Side-chain swaps in a minibinder against a Cytophagales methyltransferase

The target was methylated-DNA--protein-cysteine methyltransferase from Cytophagales.

Target sequence: MKETVVITSPLGNIRLVAADGFLLSCSFTEEPVTEKINNLFFLDIISQLNRYFDGDLRVFDIPVAIGGSTFQKKVWMEVNKIPFGQTASYQEIANALSKPTAARAVGAANGTNPLLIVIPCHRIIASTGELTGYAGGLWRKLKLLQMEAIDQPGQQYNLGF

Starting minibinder sequence: SPLTPREATRLSNYTMIIEDEDERIALKQRVYDALARVPDEALSPSRRGLREVLARQLAEARQ

This is the structural model for those sequences.
């Protein structure tokens, strides 16, 4: 039922968990790469991730199923609307949810995203341009943002130090 | 207007935040219908898997 694979990526190994035709988790890991992957659902996800890193895919086509509070899921689905190569502030997400005082809570929910890259929480930055945090580490957040800025060479991001 | 398969996959991911059961089922049906119009060989493995799961969930909801 639930299955796990680990694949290589330009930013380190990625752990994928899937069940019943849905992706449940996508995270960075130090675990060794899975030697044989025969599951067609995983092979499709891997193909999409490889094309994303090659610059050939900007919109993922992956069914997802994730647990969390109603508020967390609403944050993640709003984050999912941020297009490739664009960013939004925590305040903008809070406003989009009609909860304008919840920017701090949005940041906390964004940090618990179970589907890194696929739900693009790396695209949320502070209004100041500061990256602030990322479950995969700030260096990966910076790399993802730089990669997505292929149409905007020279875009700079503030690491907050 | 009818959903494309890409739009259907994205829309299906939003069903997890729909609290009203009738509205959630209606959205799942729209997603399923969009995927069902496409021959198997034209659907990615992910879209074929999604179509199969939705068929089961919609059948269960009708019981």
């Amino acid at each position: 039922m639930k299955e796990t694979v680990v694949i290589t990526s330009p930013l380190g190994n990625i752990r994928l968990v899937a069940a019943d035709g849905f992706l449940l988790s996508c995270s960075f890991t130090e675990e060794p790469v899975t030697e044989k992957i025969n599951n067609l659902f995983f092979l499709d996800i891997i193909s999409q991730l490889n094309r994303y890193f090659d610059g050939d895919l900007r919109v993922f086509d992956i069914p997802v199923a994730i647990g969390g509070s109603t508020f967390q899921k609403k944050v993640w689905m709003e984050v999912n609307k941020i297009p490739f190569g664009q960013t939004a502030s925590y305040q903008e997400i809070a406003n989009a949810l009609s909860k304008p005082t919840a920017a701090r809570a949005v940041g906390a929910a964004n940090g618990t995203n179970p589907l890194l890259i696929v739900i693009p929480c790396h695209r949320i930055i502070a209004s100041t341009g500061e990256l602030t945090g990322y479950a995969g580490g700030l260096w990966r957040k910076l790399k993802l943002l730089q990669m997505e800025a292929i149409d905007q060479p020279g875009q700079q991001y503030n690491l907050g130090f | 207007s009818p959903l494309t398969p890409r739009e259907a996959t994205r829309l299906s991911n939003y069903t997890m935040i729909i609290e009203d059961e009738d509205e959630r089922i209606a959205l799942k049906q729209r997603v399923y219908d969009a995927l069902a119009r496409v021959p198997d060989e034209a659907l990615s493995p992910s879209r074929r898997g999604l179509r199969e799961v939705l068929a089961r969930q919609l059948a269960e909801a009708r019981q």

All structures and binding effects here are model predictions, and experiments might show otherwise.

1. With the swap T9V, predicted affinity rose sharply over the starting design. In the binder's first helix, Thr9 had lain against the target loop residues Asp61, Ile62 and Pro63 and hydrogen-bonded to Asp61. Valine gave up that bond but kept the packing, while binder Arg6 gained contact with target Asp61 and binder Arg10 bonded to the backbone of target Phe60. The site probably suited a methyl group better than a hydroxyl, which is costly to remove from water. Val9 was carried forward.

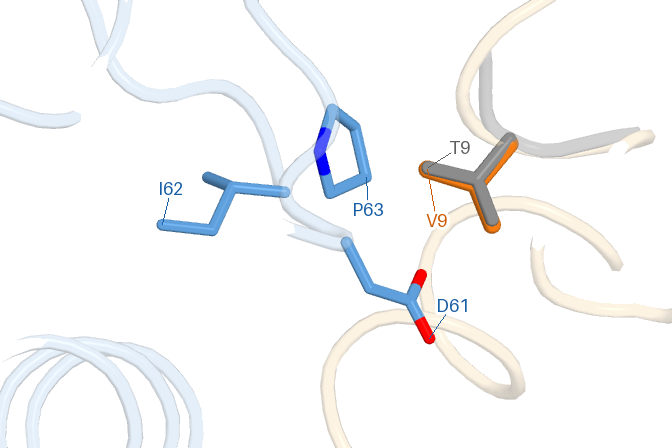
T9V beside target Asp61, Ile62 and Pro63, with the old side chain in gray, the new one in orange and the target's residues in blue. The close-ups each come from a single predicted structure, whose polar contacts are dashed; the text follows the consensus of the predictions, so the two can differ.

2. Adding M16W and S46V together improved the modelled interface. In the first helix, Met16 had touched target Val64, Ile66 and Lys73; the broader tryptophan lay against Phe22, Ala65 and Ile66, hydrogen-bonded to the Val64 backbone and bonded through its own backbone to Lys73. In the third helix, Val46 kept serine's contacts with target Phe41 and Pro63, exchanging a side-chain hydrogen bond to target Asp44 for packing and a backbone bond. This design could not separate the two effects, and both swaps were kept.

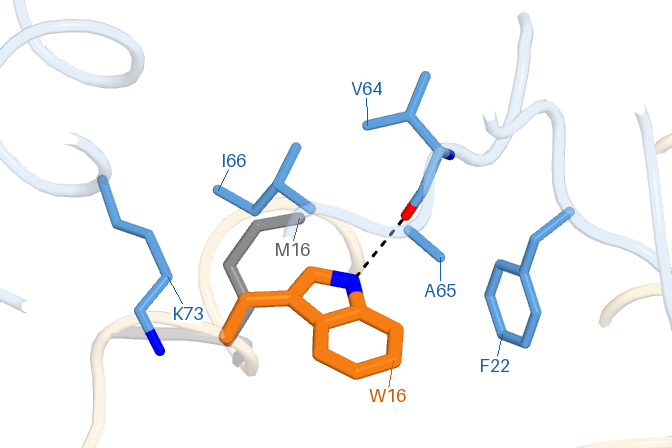
M16W among target Phe22, Val64, Ala65, Ile66 and Lys73.

3. W16L gave a poorer predicted binder than the best design so far. Leucine retained only the contact with target Ile66, losing Phe22, Ala65 and the hydrogen bonds to Val64 and Lys73. Hydrophobic character alone seemed unable to replace the wide indole ring and its NH donor, so Trp16 stayed.

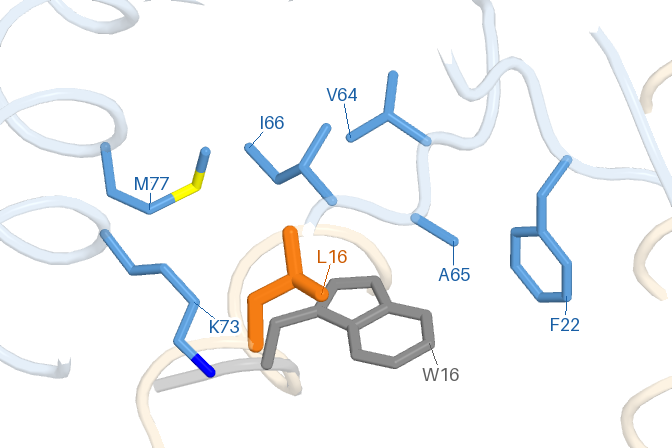
W16L with target Phe22, Val64, Ala65, Ile66, Lys73 and Met77.

4. Predicted binding was greatly reduced by L50V. From the third helix, Leu50 had rested on target Phe22 and Pro63. With valine the binder could not be placed reliably on the target, leaving no new contacts to compare. The shorter side chain may have failed to span this hydrophobic patch, and Leu50 was retained.

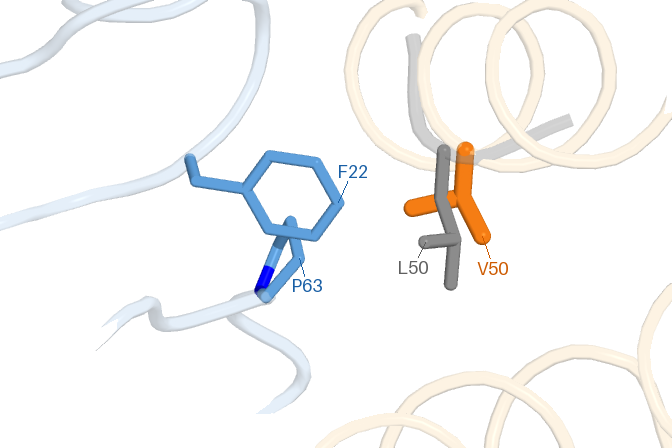
L50V next to target Phe22 and Pro63.

5. R6Y was predicted to destabilize the complex and was dropped. Arg6, in the first helix, had only grazed target Val59 and Asp61, whereas tyrosine settled against both. Farther along that helix, binder Ile17 lost contact with target Lys74. That loss may have outweighed the added packing, although the contacts offered no firm explanation.

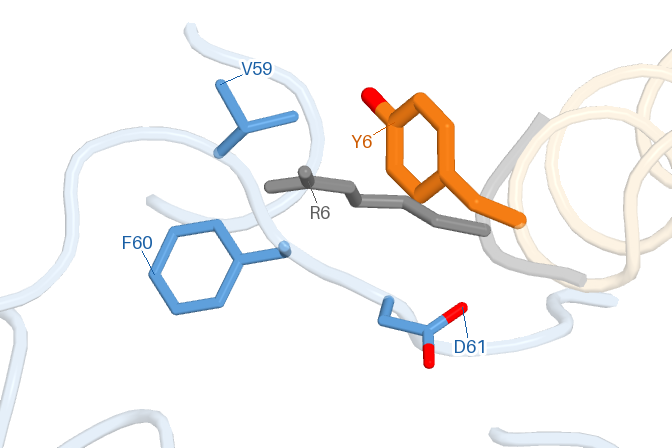
R6Y alongside target Val59, Phe60 and Asp61.

6. When R10Y and I17Y were combined in the first helix, predicted affinity fell. Arg10 had leaned on target Val59, but Tyr10 merely brushed Asn80. Ile17 had covered Lys73, Lys74 and Met77 on a target helix, of which Tyr17 reached only Met77. Binder Tyr14 also lost its hydrogen bond to the Met77 backbone, though binder Arg6 gained one to the Val59 backbone. Either ring may have fitted poorly, and neither was kept.

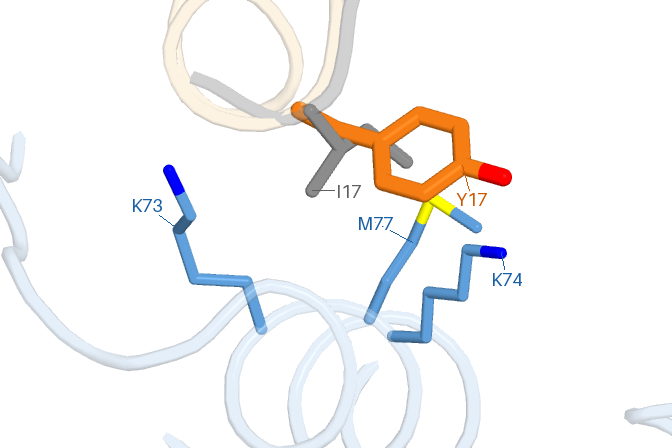
I17Y facing target Lys73, Lys74 and Met77.

7. The pair R6E and I17K made the modelled interface deteriorate severely. Glu6 scarcely met target Asp61, and Lys17 kept only Met77 of isoleucine's partners. Binder Trp16 shifted from target Phe22 to Lys73 and Met77, while binder Arg10 lost its packing and Tyr14 its hydrogen bond. Each swap put a charge near like charges on the target, so repulsion was plausible at either site. Both were discarded.

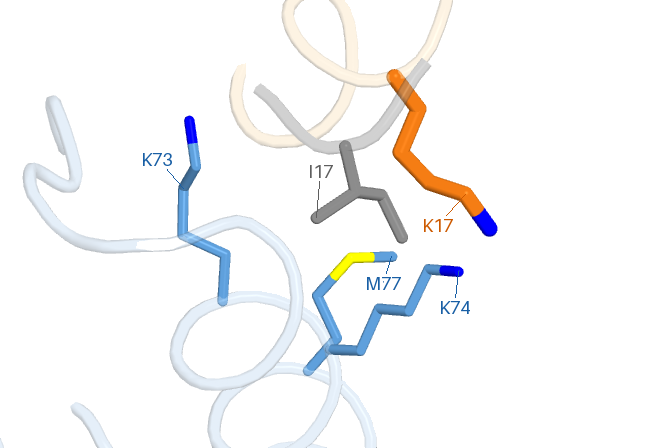
I17K with target Lys73, Lys74 and Met77.

8. W16D reduced predicted binding. Aspartate made only glancing contact with target Ile66 and Lys73, and tryptophan's packing and hydrogen bonds disappeared. A short, charged side chain presumably could not cover the nonpolar surface around target Phe22 and Ile66, nor could a carboxylate donate a bond to the Val64 backbone. Trp16 remained.

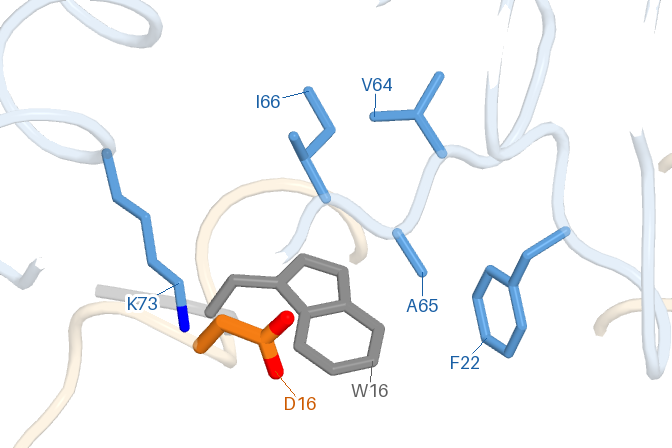
W16D among target Phe22, Val64, Ala65, Ile66 and Lys73.

9. After R6M, predicted binding was essentially unchanged. Methionine lay against target Val59 and Asp61, which arginine had only skimmed. As with tyrosine, closer contact here brought no benefit, and the positive charge appeared dispensable. The best design so far kept Arg6.

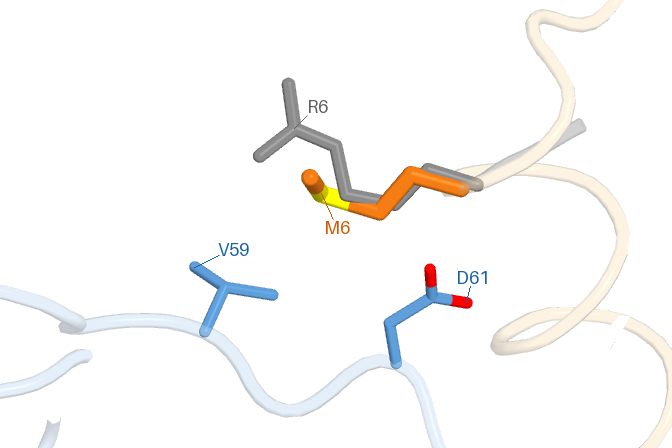
R6M beside target Val59 and Asp61.

10. V53A produced a better predicted binder. Alanine preserved the contact that valine had made from the third helix to target Phe22. Elsewhere, binder Val46 gained contact with target Ile45, while binder Arg10 left target Val59 and binder Ser44 lost a hydrogen bond to target Asp44. The smaller residue may have let the helix sit more snugly, and alanine also favors helical structure more than valine does. Ala53 was carried forward.

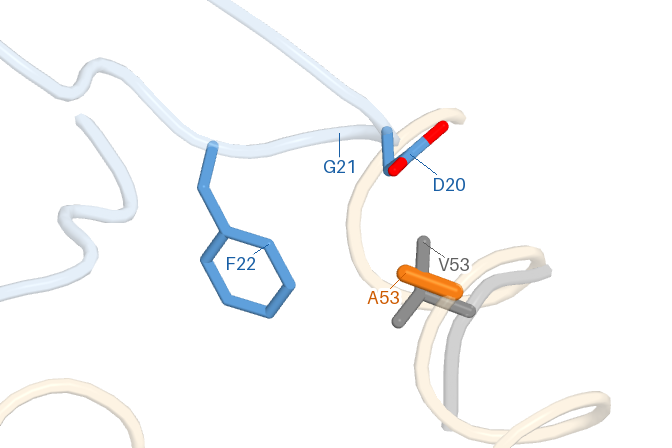
V53A near target Asp20, Gly21 and Phe22.

11. Predicted affinity fell steeply with V46L. Leucine kept all of valine's contacts, with target Phe41, Asp44, Ile45 and Pro63, and added Ile62, so lost packing could not account for the result. One possibility was that the larger side chain overfilled the space between the target's helix and loop. Val46 was retained.

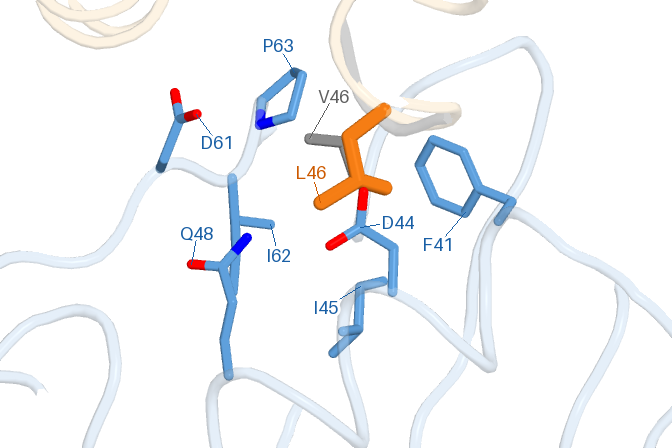
V46L amid target Phe41, Asp44, Ile45, Ile62 and Pro63.

12. V46S, a return to the starting residue, was predicted to destabilize the complex. Serine restored the side-chain hydrogen bond to target Asp44 and still touched Phe41 and Pro63, but lost valine's packing against target Asp44 and Ile45. This single swap showed that valine contributed in its own right in the best design so far, probably through a close nonpolar fit, and it stayed.

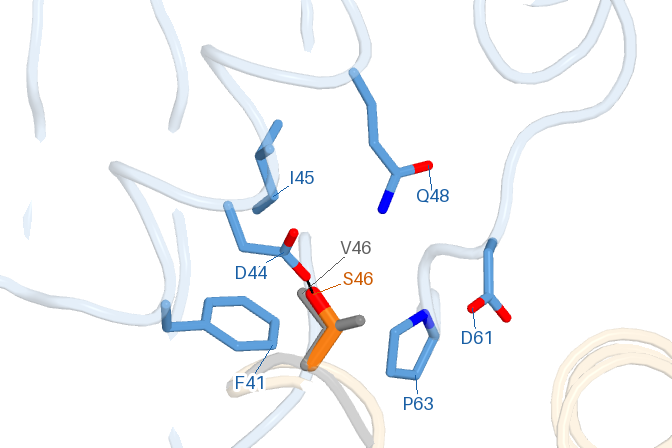
V46S with target Phe41, Asp44, Ile45 and Pro63.

13. R6P left predicted affinity about where it had been. Proline made only marginal contact with target Asp61, much as arginine had with Val59 and Asp61. Proline usually disrupts helices, but it was perhaps tolerated this near the start of one. The swap was not adopted.

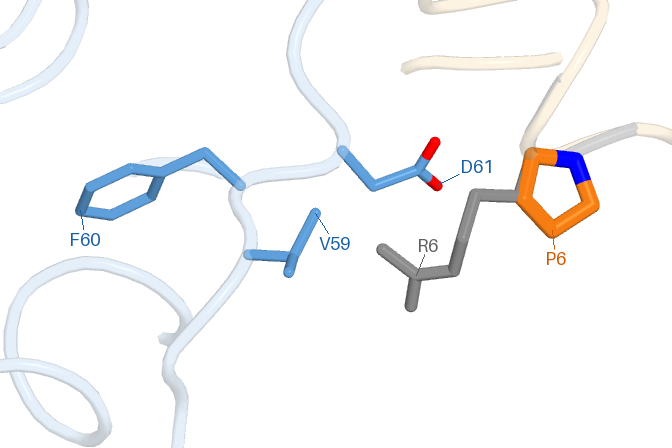
R6P next to target Val59, Phe60 and Asp61.

14. The design carrying R47V was a far poorer predicted binder. Arg47 had formed a salt bridge from the third helix to target Asp61, whereas valine found no lasting partner. Binder Tyr14 lost its bond to target Met77 and its contact with Lys81, and binder Ile17 lost target Lys74. Binder Arg6 took up a salt bridge with Asp61, but a charge supplied from there was apparently no substitute. Arg47 was kept.

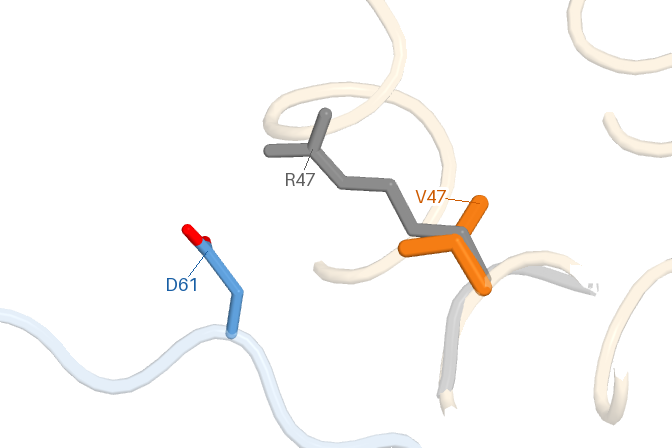
R47V opposite target Asp61.

15. With V46N and G49T, both in the third helix, the modelled interface deteriorated greatly. Asn46 added hydrogen bonds to target Asp44 and the Asp61 backbone but lost target Ile45. Thr49 pressed on target Phe41, whereas glycine had only grazed Gly21. In the first helix, binder Asn13 lost its bond to target Ile62, and Tyr14 lost its bond to target Met77 and contact with Lys81. Either swap could have disturbed the seating of the binder, and both were dropped.

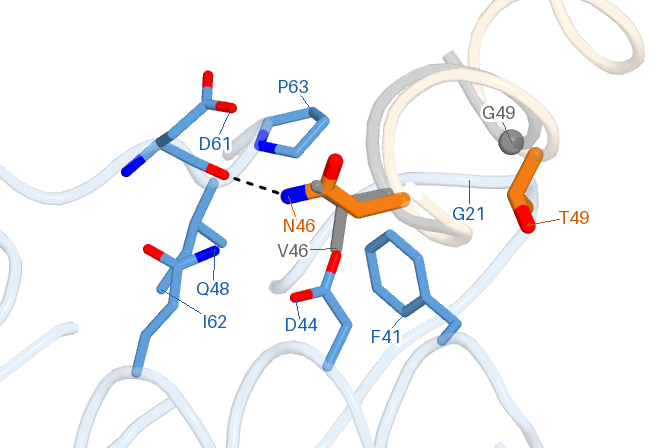
V46N and G49T with target Gly21, Phe41, Asp44, Asp61 and Pro63.

16. Together, S12L and N13R sharply reduced predicted binding. In the first helix, Ser12 had hardly touched target Pro63, but Asn13 had hydrogen-bonded to the backbone of target Ile62 and Val64. The new design yielded no dependable model of the complex. Loss of the short amide, well suited to pairing with an exposed backbone, was a likely cause, although the added bulk of Leu12 could not be excluded. Neither swap was kept.

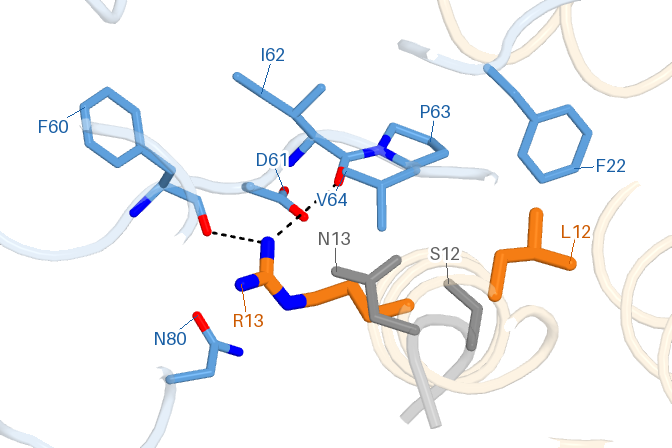
S12L and N13R near target Phe22, Asp61, Ile62, Pro63 and Val64.

17. V9F was predicted to destabilize the complex strongly. Phenylalanine touched the same target residues as valine: Asp61, Ile62 and Pro63. Farther along the helix, however, binder Tyr14 lost its bond to target Met77 and contact with Lys81, and binder Ile17 parted from target Lys74. The ring probably wedged the first helix away from the target, and Val9 stayed.

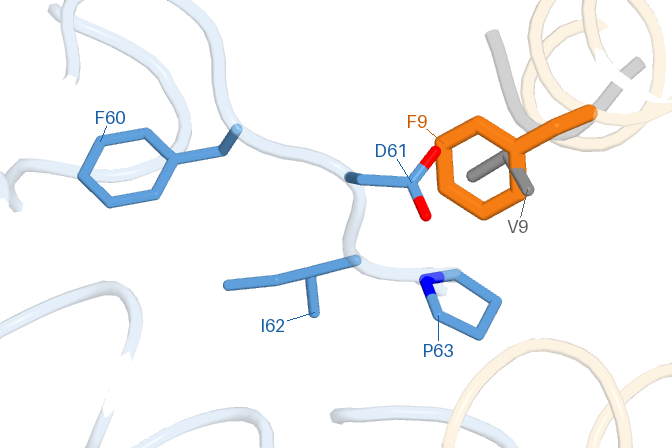
V9F against target Phe60, Asp61, Ile62 and Pro63.

18. On making S44Q, predicted affinity fell. Binder Ser44, in the loop before the third helix, had lightly touched target Asp44 and Asp61; glutamine brushed only Asp44, and binder Arg10 regained target Val59. These small changes did not explain the outcome. Serine, which was retained, often caps the start of a helix and may have done so here.

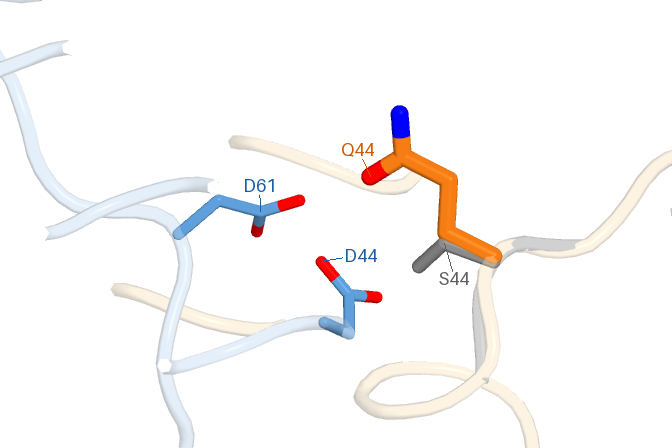
S44Q beside target Asp44 and Asp61.

19. Combining W16A with G49Q gave a poorer predicted binder. Ala16 gave up tryptophan's packing and hydrogen bonds and scarcely reached target Lys73. Gln49 gained a contact with target Phe41 that glycine had lacked, while binder Val46 lost target Ile45. The result agreed with the other replacements of Trp16, but glutamine may have shared responsibility. Both swaps were set aside.

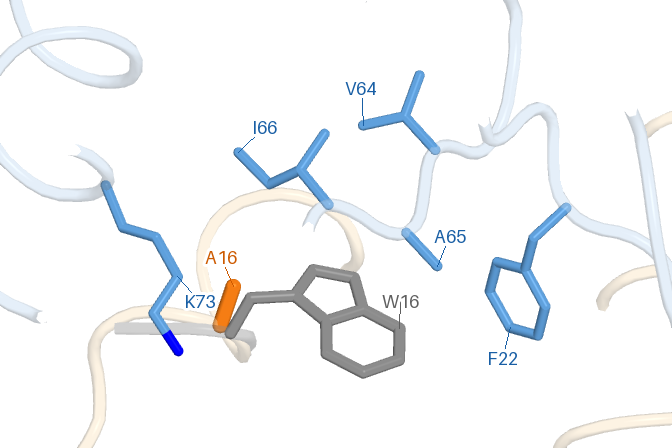
W16A among target Phe22, Val64, Ala65, Ile66 and Lys73.

The best design overall was design 10, which carried T9V, M16W, S46V and V53A. It was a far better predicted binder than the start, and its interface was modelled with confidence.

Final sequence: SPLTPREAVRLSNYTWIIEDEDERIALKQRVYDALARVPDEALSPVRRGLREALARQLAEARQ

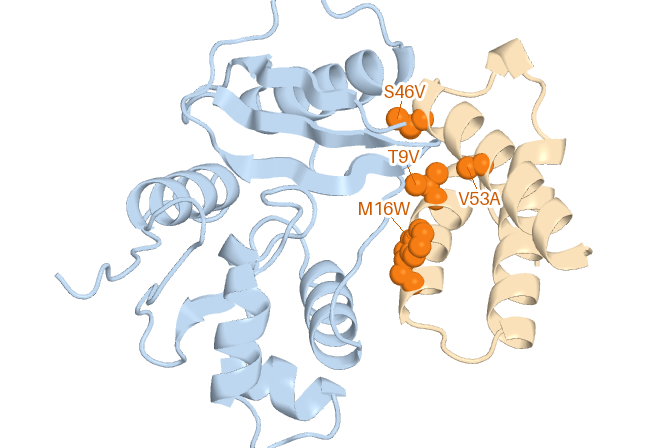
The whole final complex, with the target in pale blue, the binder in pale orange and the side chains that differ from the start as orange spheres.

The predictions favored a binder whose first and third helices met the target loop from Asp61 to Ile66 with closely sized side chains. On the first helix, position 9 did best with a small nonpolar valine, ahead of threonine or phenylalanine. Position 16 favored tryptophan, which combined broad packing with hydrogen bonding, over leucine or aspartate. Binder Asn13 bonded to the loop's backbone, and Tyr14 and Ile17 held the target helix around Met77, although none of these was varied alone.

On the third helix, the predictions favored valine at 46 between target Phe41 and Pro63, leucine at 50 across target Phe22 and Pro63, a small alanine at 53, and arginine at 47 to pair with target Asp61. Serine was preferred to glutamine at binder position 44. Position 6 accepted methionine or proline without gain, but fared worse with tyrosine.

The changes to avoid, by these predictions, were extra bulk at 9 or 46, a shorter side chain at 16 or 50, and loss of the salt bridge at 47. Paired swaps also cautioned, less conclusively, against placing like charges near target Asp61, Lys73 and Lys74, and against enlarging binder Gly49. Added contacts did not reliably raise predicted affinity, particularly when they came at the expense of contacts elsewhere.